# Tuning a minibinder against a YceI-like protein

The target is a lipid/polyisoprenoid-binding YceI-like domain-containing protein from Flavobacteriaceae.

Target sequence: MKKQVLNIFTVLALGLTVIGCKSEKKTETSEAKEVVEVAVEAKYKAIPEESMVMWEANKIVGGHTGTINVSNGVATTKGDQLVGGNFIFDINSLACTDIEDEGKNANLIKHLKSADFFEAETHPNASFEITSVEGNNVSGNLMLKGIKKNITVPVNVVTTEDMMTITSDEFTIDRTEFNIKYNSGKFAENLGDKMINDNVKLKISIKAKKA

Starting binder: SPKDYSPEEFQKIADELAAKAAKAVKENPGDTLKQLARKIKLIAKKIMRKYKLSMKNMMKLLEVKQEVVEALRKAMQ

Modelled complex:
Amino acid sequence: MKKQVLNIFTVLALGLTVIGCKSEKKTETSEAKEVVEVAVEAKYKAIPEESMVMWEANKIVGGHTGTINVSNGVATTKGDQLVGGNFIFDINSLACTDIEDEGKNANLIKHLKSADFFEAETHPNASFEITSVEGNNVSGNLMLKGIKKNITVPVNVVTTEDMMTITSDEFTIDRTEFNIKYNSGKFAENLGDKMINDNVKLKISIKAKKA
Amino acid sequence: SPKDYSPEEFQKIADELAAKAAKAVKENPGDTLKQLARKIKLIAKKIMRKYKLSMKNMMKLLEVKQEVVEALRKAMQ
């Protein structure tokens, strides 16, 4: 009724925080008389159209850049702190941004979707499930090509009104941990200039709206 | 191979994104914010490819895209 509307209005007036009754002040766990403390854990739903994963893969000479779409995701907060989330990435959205020739671009994409790389027909989605957050470092289980590994990503989380933005600093993953071994120096010899760096550079930008 | 543009050169690329986004808004008066954001994301991807942007420049372009979409969100309430 109207009494509950007052509580919601108070939280919305702050504008920069997740809706939640968790006080930043951790001094009291004792109950006040007549006051019921309402704990609210907020959820933010990813907006695929405003989100993007960027990647860079390099050889000894040259390399490629591109994008992967975020399909879906949920982030959870306690107060202003990111505490959980699960994000889904569409491997079939993989795009290359540095090859202008349409035929060569399409050939690279076809190869990246093949069993040599993502095997996208069998593994059309990647996912990241947050397992812990420490300061600006988010640890989570990355599932890629059906293989899960825990990784830590340095992020910046900004909330404004009912929106959240999660951006990462540049980080790397070792593709061979996910059985993506094509032209890896760990698994083939005499590659010369064909060797592809095992470390893939990544950067993530996620926009989410309070659910 | 990816290219890394000077700040002056990049500003022209960012202006192209803003101009193409403005055109998309003008040409689609019935679009929702979601539909416009999808079109602007596609425009940004085409620009990344047209100029073979480095990851650094792709991130800067994405910041510009986010500013454009935020301005639209405010204007469309």

All structures and binding changes here are computed, and none is confirmed by measurement.

## 1. R38I+M55L

Problem: Does R38I+M55L reduce the binder's affinity for the target?

Solution: No, predicted affinity increases. In the binder's second helix, I38 rests against target E49 as arginine did, and binder A37 joins that contact. In the third helix, L55 keeps methionine's neighbours: target M54, W55, E56, E170 and K201 through K203. Less flexible side chains may settle more easily here, though neither substitution can be credited alone. This variant becomes the running best.

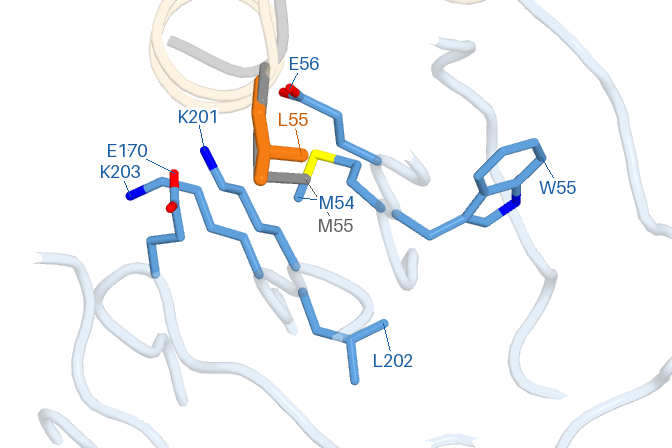
M55L beside target M54, W55 and K203, with the old side chain gray, the new one orange and target residues blue. Each close-up shows one of several predicted models, with close polar atoms joined by dashes; only those that persist from model to model count as bonds in the text.

## 2. L55Y

Problem: What happens to binding in the L55Y variant?

Solution: It likely drops sharply. Tyrosine keeps most of leucine's contacts and adds hydrogen bonds to the backbone of target L202 and K203. Elsewhere, binder K52 and M59 lose target D98 and T167, while new contacts appear near the target's N-terminus. The larger ring may unsettle the wider fit. Leucine stays.

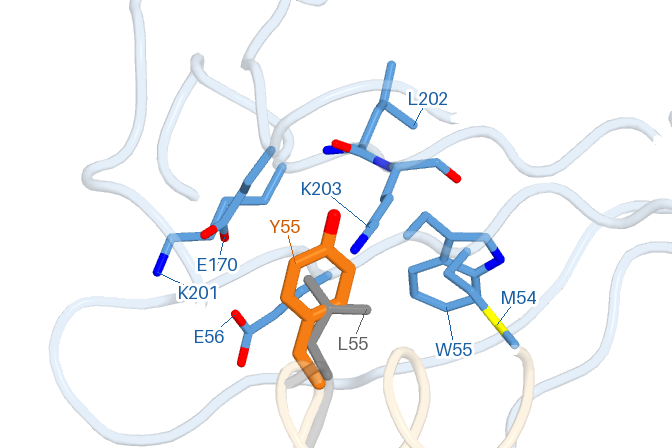
L55Y among target M54, W55, L202 and K203.

## 3. K34M+M59K

Problem: Does K34M+M59K compromise recognition of the target?

Solution: Yes, severely, according to the prediction, which finds no reliable bound arrangement. In the running best, K34 of the second helix lies against target E49, and M59 of the third against target T167 and K203. Removing a positive charge beside glutamate could hurt, as could adding one beside lysine. Both substitutions are dropped.

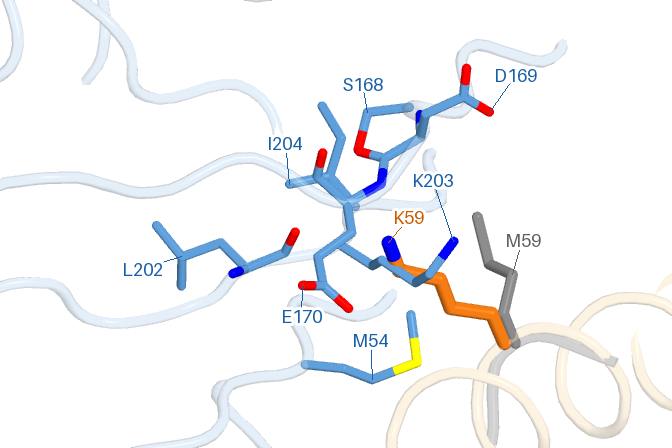
M59K, overlaid on the earlier complex, near target M54, E170 and K203.

## 4. R49E+L55K

Problem: Does R49E+L55K weaken affinity?

Solution: Yes, predicted affinity plunges, and the binder has no convincing placement. Binder R49, in the second helix, forms a salt bridge with target E102, which glutamate would be expected to repel. Lysine at binder position 55 would bring charge to a snug site flanked by target K201 and K203. Either could be responsible, and neither is kept.

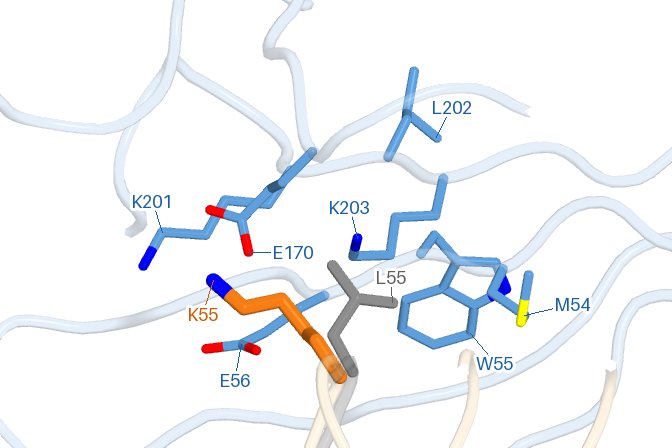
L55K, overlaid on the earlier complex, near target M54, K201 and K203.

## 5. K45I

Problem: How does binding respond to K45I?

Solution: It likely stays put. This second-helix lysine leans on target M52 and hydrogen-bonds to target N69. Isoleucine keeps only the first contact, and binder M48 also loses touch with target M52. The hydrogen bond appears dispensable, but the running best is unchanged.

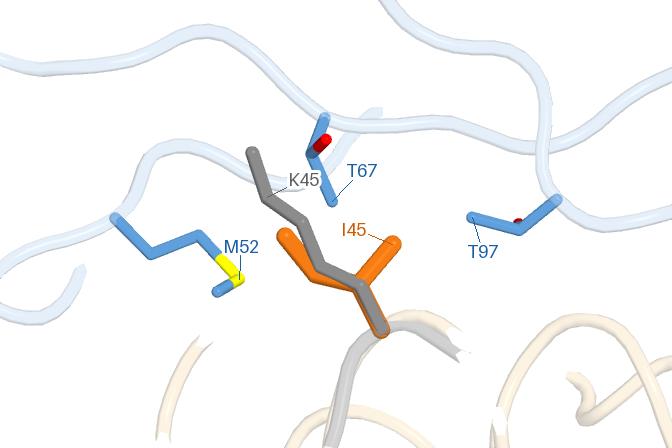
K45I beside target M52, T67 and T97.

## 6. K45M+M59H

Problem: Does K45M+M59H impair recognition?

Solution: No, predicted recognition is about the same. Like isoleucine, binder M45 holds on to target M52 without the bond to N69. Binder H59 stays against target K203 and trades T167 for M54. Both positions seem to accept other uncharged side chains, though the pair is not carried forward.

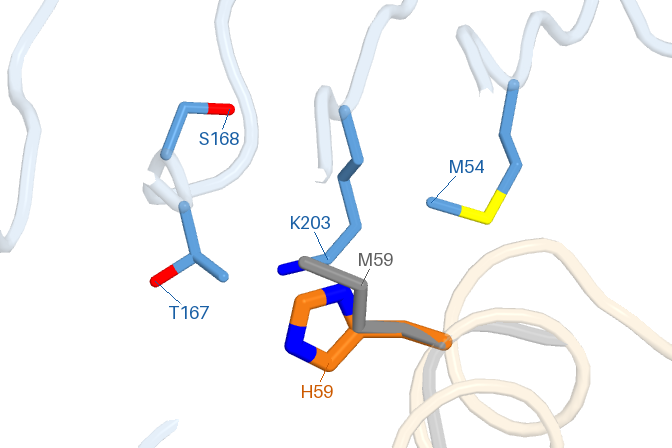
M59H near target M54, T167 and K203.

## 7. R49H

Problem: Does R49H lower the binder's affinity?

Solution: No, computed affinity holds steady. Arginine touches target T97, hydrogen-bonds to the backbone of I99 and E100, and pairs with E102. The shorter histidine merely rests against target E100. That polar network may contribute little overall, perhaps because water competes for the same groups. The running best keeps arginine.

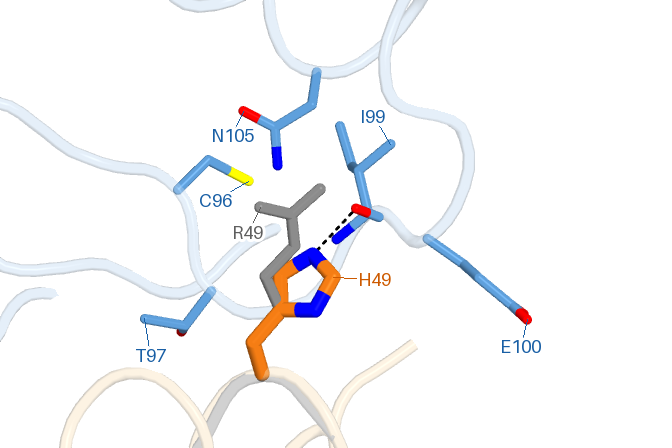
R49H beside target T97, I99 and E100.

## 8. Q66H

Problem: What does Q66H do to binding?

Solution: Probably very little. In the running best, this third-helix glutamine only grazes target E50. Histidine makes a hydrogen bond to target S205, but one such bond may only repay the cost of shedding water. The substitution is not adopted.

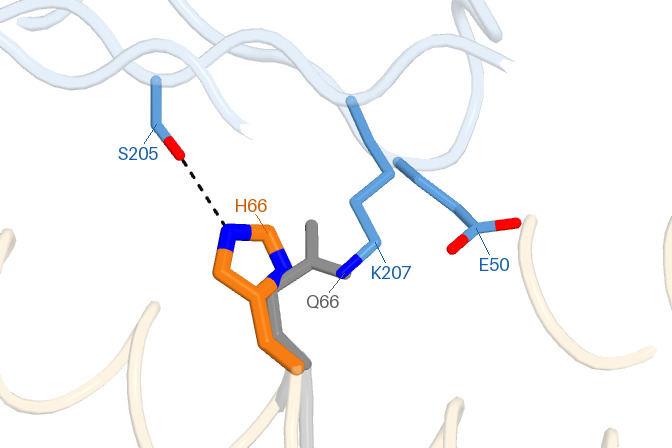
Q66H near target E50, S205 and K207.

## 9. L53F+M59I

Problem: Does L53F+M59I compromise recognition?

Solution: No, recognition is predicted to be essentially unaffected. Binder L53, in the loop before the third helix, brushes target T65, and F53 hydrogen-bonds to it through the backbone. Binder I59 keeps target K203 and exchanges T167 for M54 and E170, while binder L55 loses target W55 and E170. Gains and losses may cancel, and the running best stands.

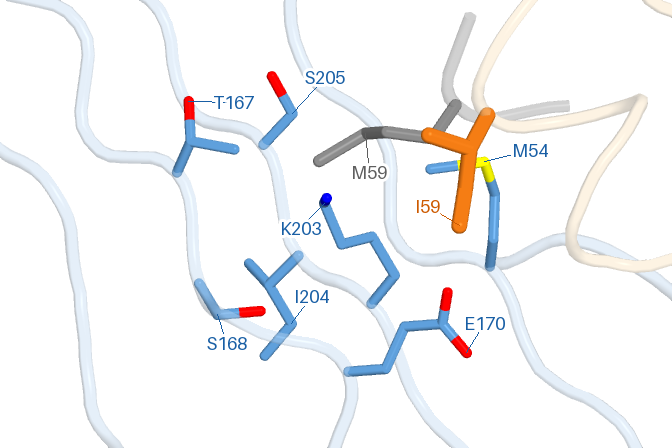
M59I among target M54, T167, E170 and K203.

## 10. K41L+L55A

Problem: Does K41L+L55A reduce affinity?

Solution: Yes, predicted affinity falls steeply, with no trustworthy complex emerging. Binder K41, in the second helix, contacts target E49 and M52 and hydrogen-bonds to N69 and the backbone of P48 and S51. Leucine's side chain cannot make those bonds, and alanine would leave much of the binder's L55 site empty. The two effects cannot be separated, and both substitutions are discarded.

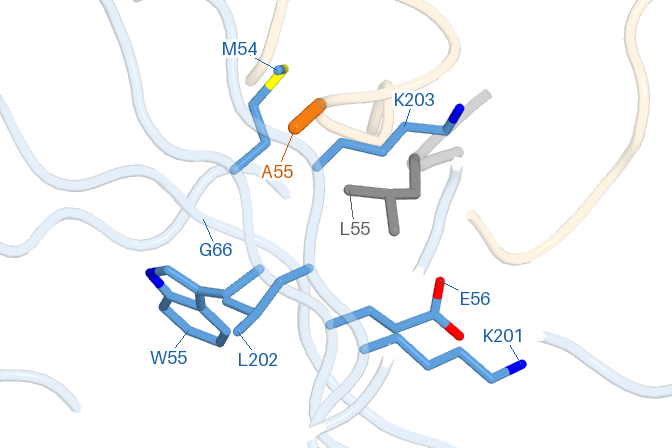
L55A, overlaid on the earlier complex, near target M54, W55 and L202.

## 11. K52R

Problem: What happens to binding with K52R?

Solution: It is expected to stay level. Lysine and arginine both lie against target D98 from this binder loop. Each offers a long, positive side chain beside an acidic residue, which may make them interchangeable. Lysine remains.

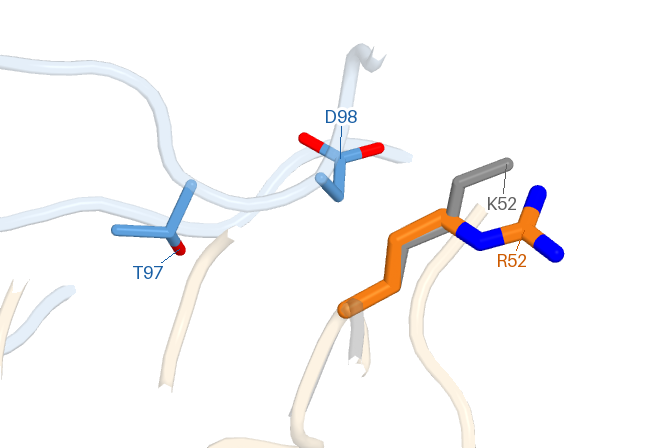
K52R beside target T97 and D98.

## 12. L53E

Problem: Does L53E disrupt recognition?

Solution: Yes, predicted recognition deteriorates badly, and the binder cannot be placed with confidence. Losing leucine's faint contact with target T65 hardly explains that. Since phenylalanine is tolerated in variant 9, a hydrophobic residue here may support the binder's own fold. Leucine is retained.

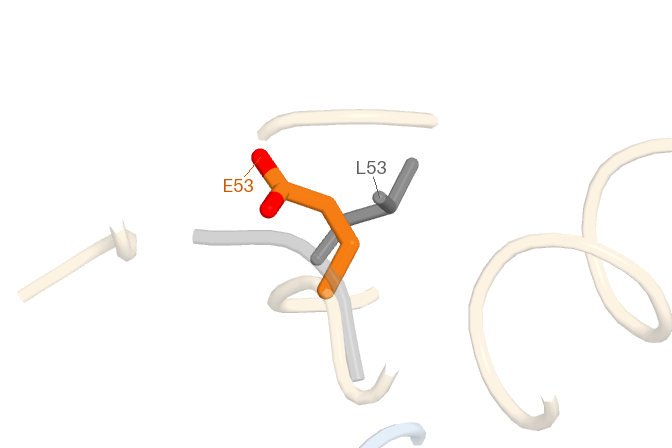
L53E, overlaid on the earlier complex, with no target residue close enough to draw.

## 13. M58Y

Problem: Does M58Y cost the binder affinity?

Solution: Yes, modelled affinity decreases greatly. This third-helix methionine fits against target M54, T65 and G66. Tyrosine loses G66, while binder K52 and L55 lose target D98 and W55. A rigid ring may be too bulky where a flexible chain can lie close to the target. Methionine stays.

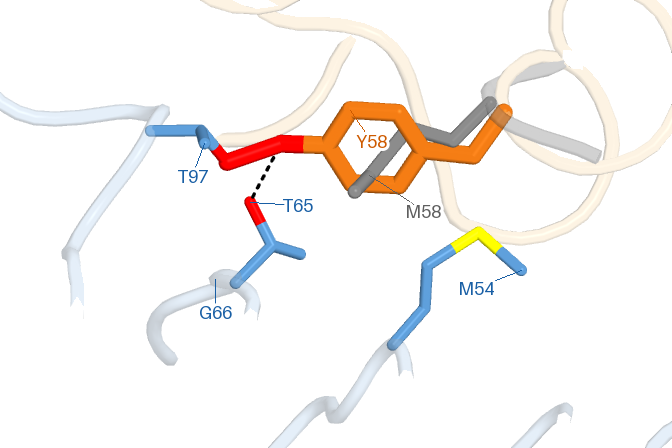
M58Y beside target M54, T65 and G66.

## 14. Q66L+V69I

Problem: How does binding change in the Q66L+V69I variant?

Solution: It likely holds steady. In the binder's third helix, L66 meets target E50 more fully than glutamine does, and I69 rests on E50 just as valine does. Extra hydrocarbon may earn little against a charged loop residue. Neither substitution is carried forward.

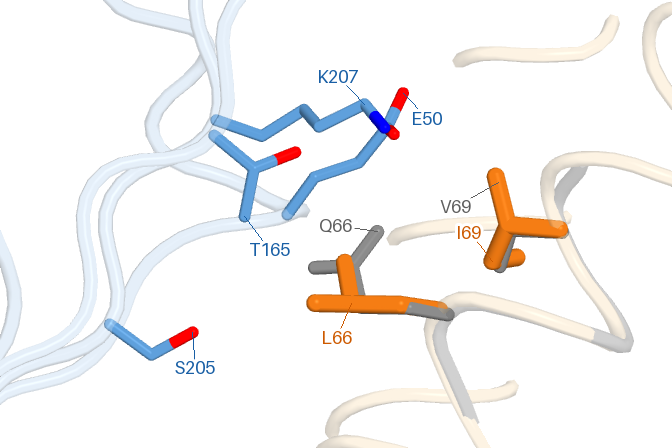
Q66L+V69I near target E50, T165, S205 and K207.

## 15. Q66L

Problem: Does Q66L alone compromise recognition?

Solution: No, computed recognition is about unchanged. Where glutamine skims target E50, leucine skims E50, T165 and S205. Together with the previous variant, this suggests that V69I is also roughly neutral. The running best keeps glutamine.

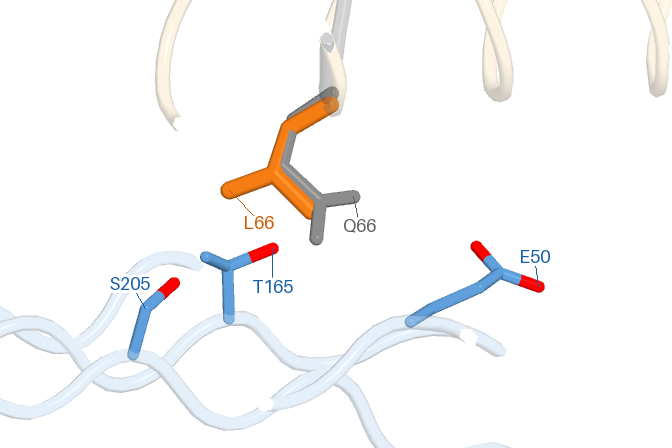
Q66L near target E50, T165 and S205.

## 16. Q66E

Problem: Does Q66E reduce the binder's affinity?

Solution: Yes, predicted affinity decreases sharply. Glutamate gains a hydrogen bond to target T165 and a salt bridge with K207, while binder R49 loses its bond to the target's E100 backbone. These contacts do not explain the drop. With glutamine, histidine and leucine all tolerated, a negative charge near target E50 is a plausible cause. The variant is set aside.

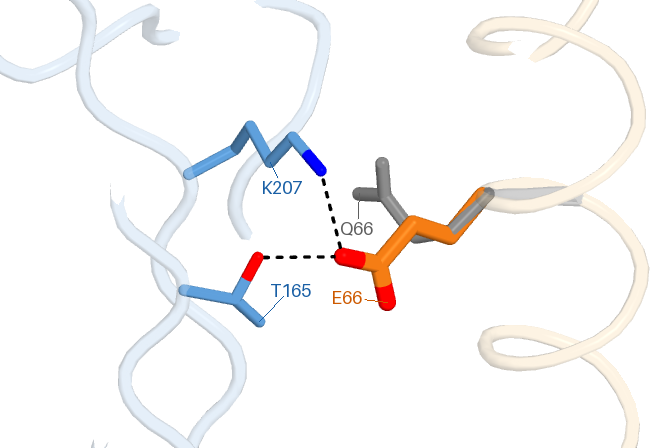
Q66E beside target T165 and K207.

## 17. P2S

Problem: What happens to binding in the P2S variant?

Solution: It likely goes up. Proline, in the binder's N-terminal loop, sits against target T65, whereas serine only lightly touches T65 and D98. In the new complex, the backbone of binder S1 hydrogen-bonds to target D98. Removing proline's ring may free the terminus to settle there, though the contacts do not establish this. This variant becomes the running best.

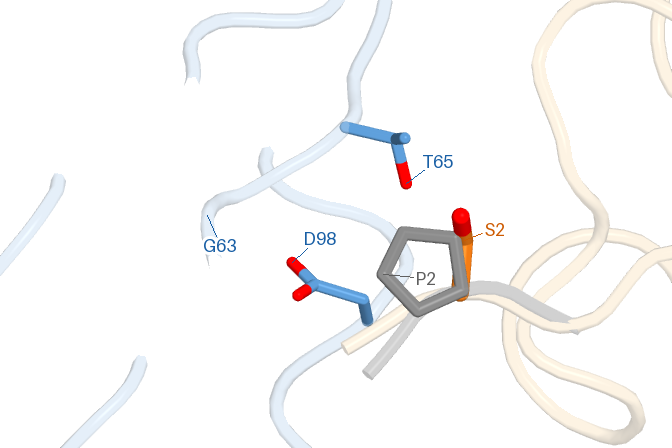
P2S near target G63, T65 and D98.

## What this target wants from a binder

The best design overall carries P2S+R38I+M55L. It has a confidently modelled interface and is predicted to bind better than the starting binder.

Best design: SSKDYSPEEFQKIADELAAKAAKAVKENPGDTLKQLAIKIKLIAKKIMRKYKLSLKNMMKLLEVKQEVVEALRKAMQ

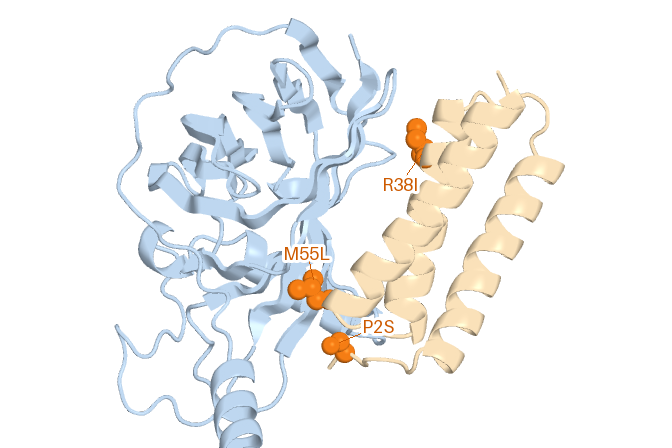
The whole final complex, with the target pale blue, the binder pale orange and side chains that differ from the start as orange spheres.

The predictions favor medium-sized hydrophobic side chains against the target's strands. Binder L55, M58, M59 and L62 gather around target M54, with L55 also reaching W55 and K201 through K203. Leucine or methionine suits position 55, and methionine suits 58. Tyrosine fares poorly at both. Lysine and alanine at 55 also look risky, though each appears only in a paired substitution.

Around target E49, the favored set is binder K34, A37, I38 and the hydrogen-bonding K41. Both lysines are worth keeping as a precaution, although neither is tested alone. Binder M48 against target M52 and T97, and the salt bridge from binder R73 to target E50, are present but untested.

Other binder positions appear more forgiving. Position 45 accepts isoleucine or methionine, 49 histidine, 52 arginine, 59 histidine or isoleucine, and 69 isoleucine. Serine is favored over proline at position 2.

Finally, the predictions favor keeping binder position 53 hydrophobic and 66 uncharged, and avoiding glutamate at both. Extra polar contacts are a poor guide here: L55Y and Q66E both add hydrogen bonds, yet both are predicted to bind far worse.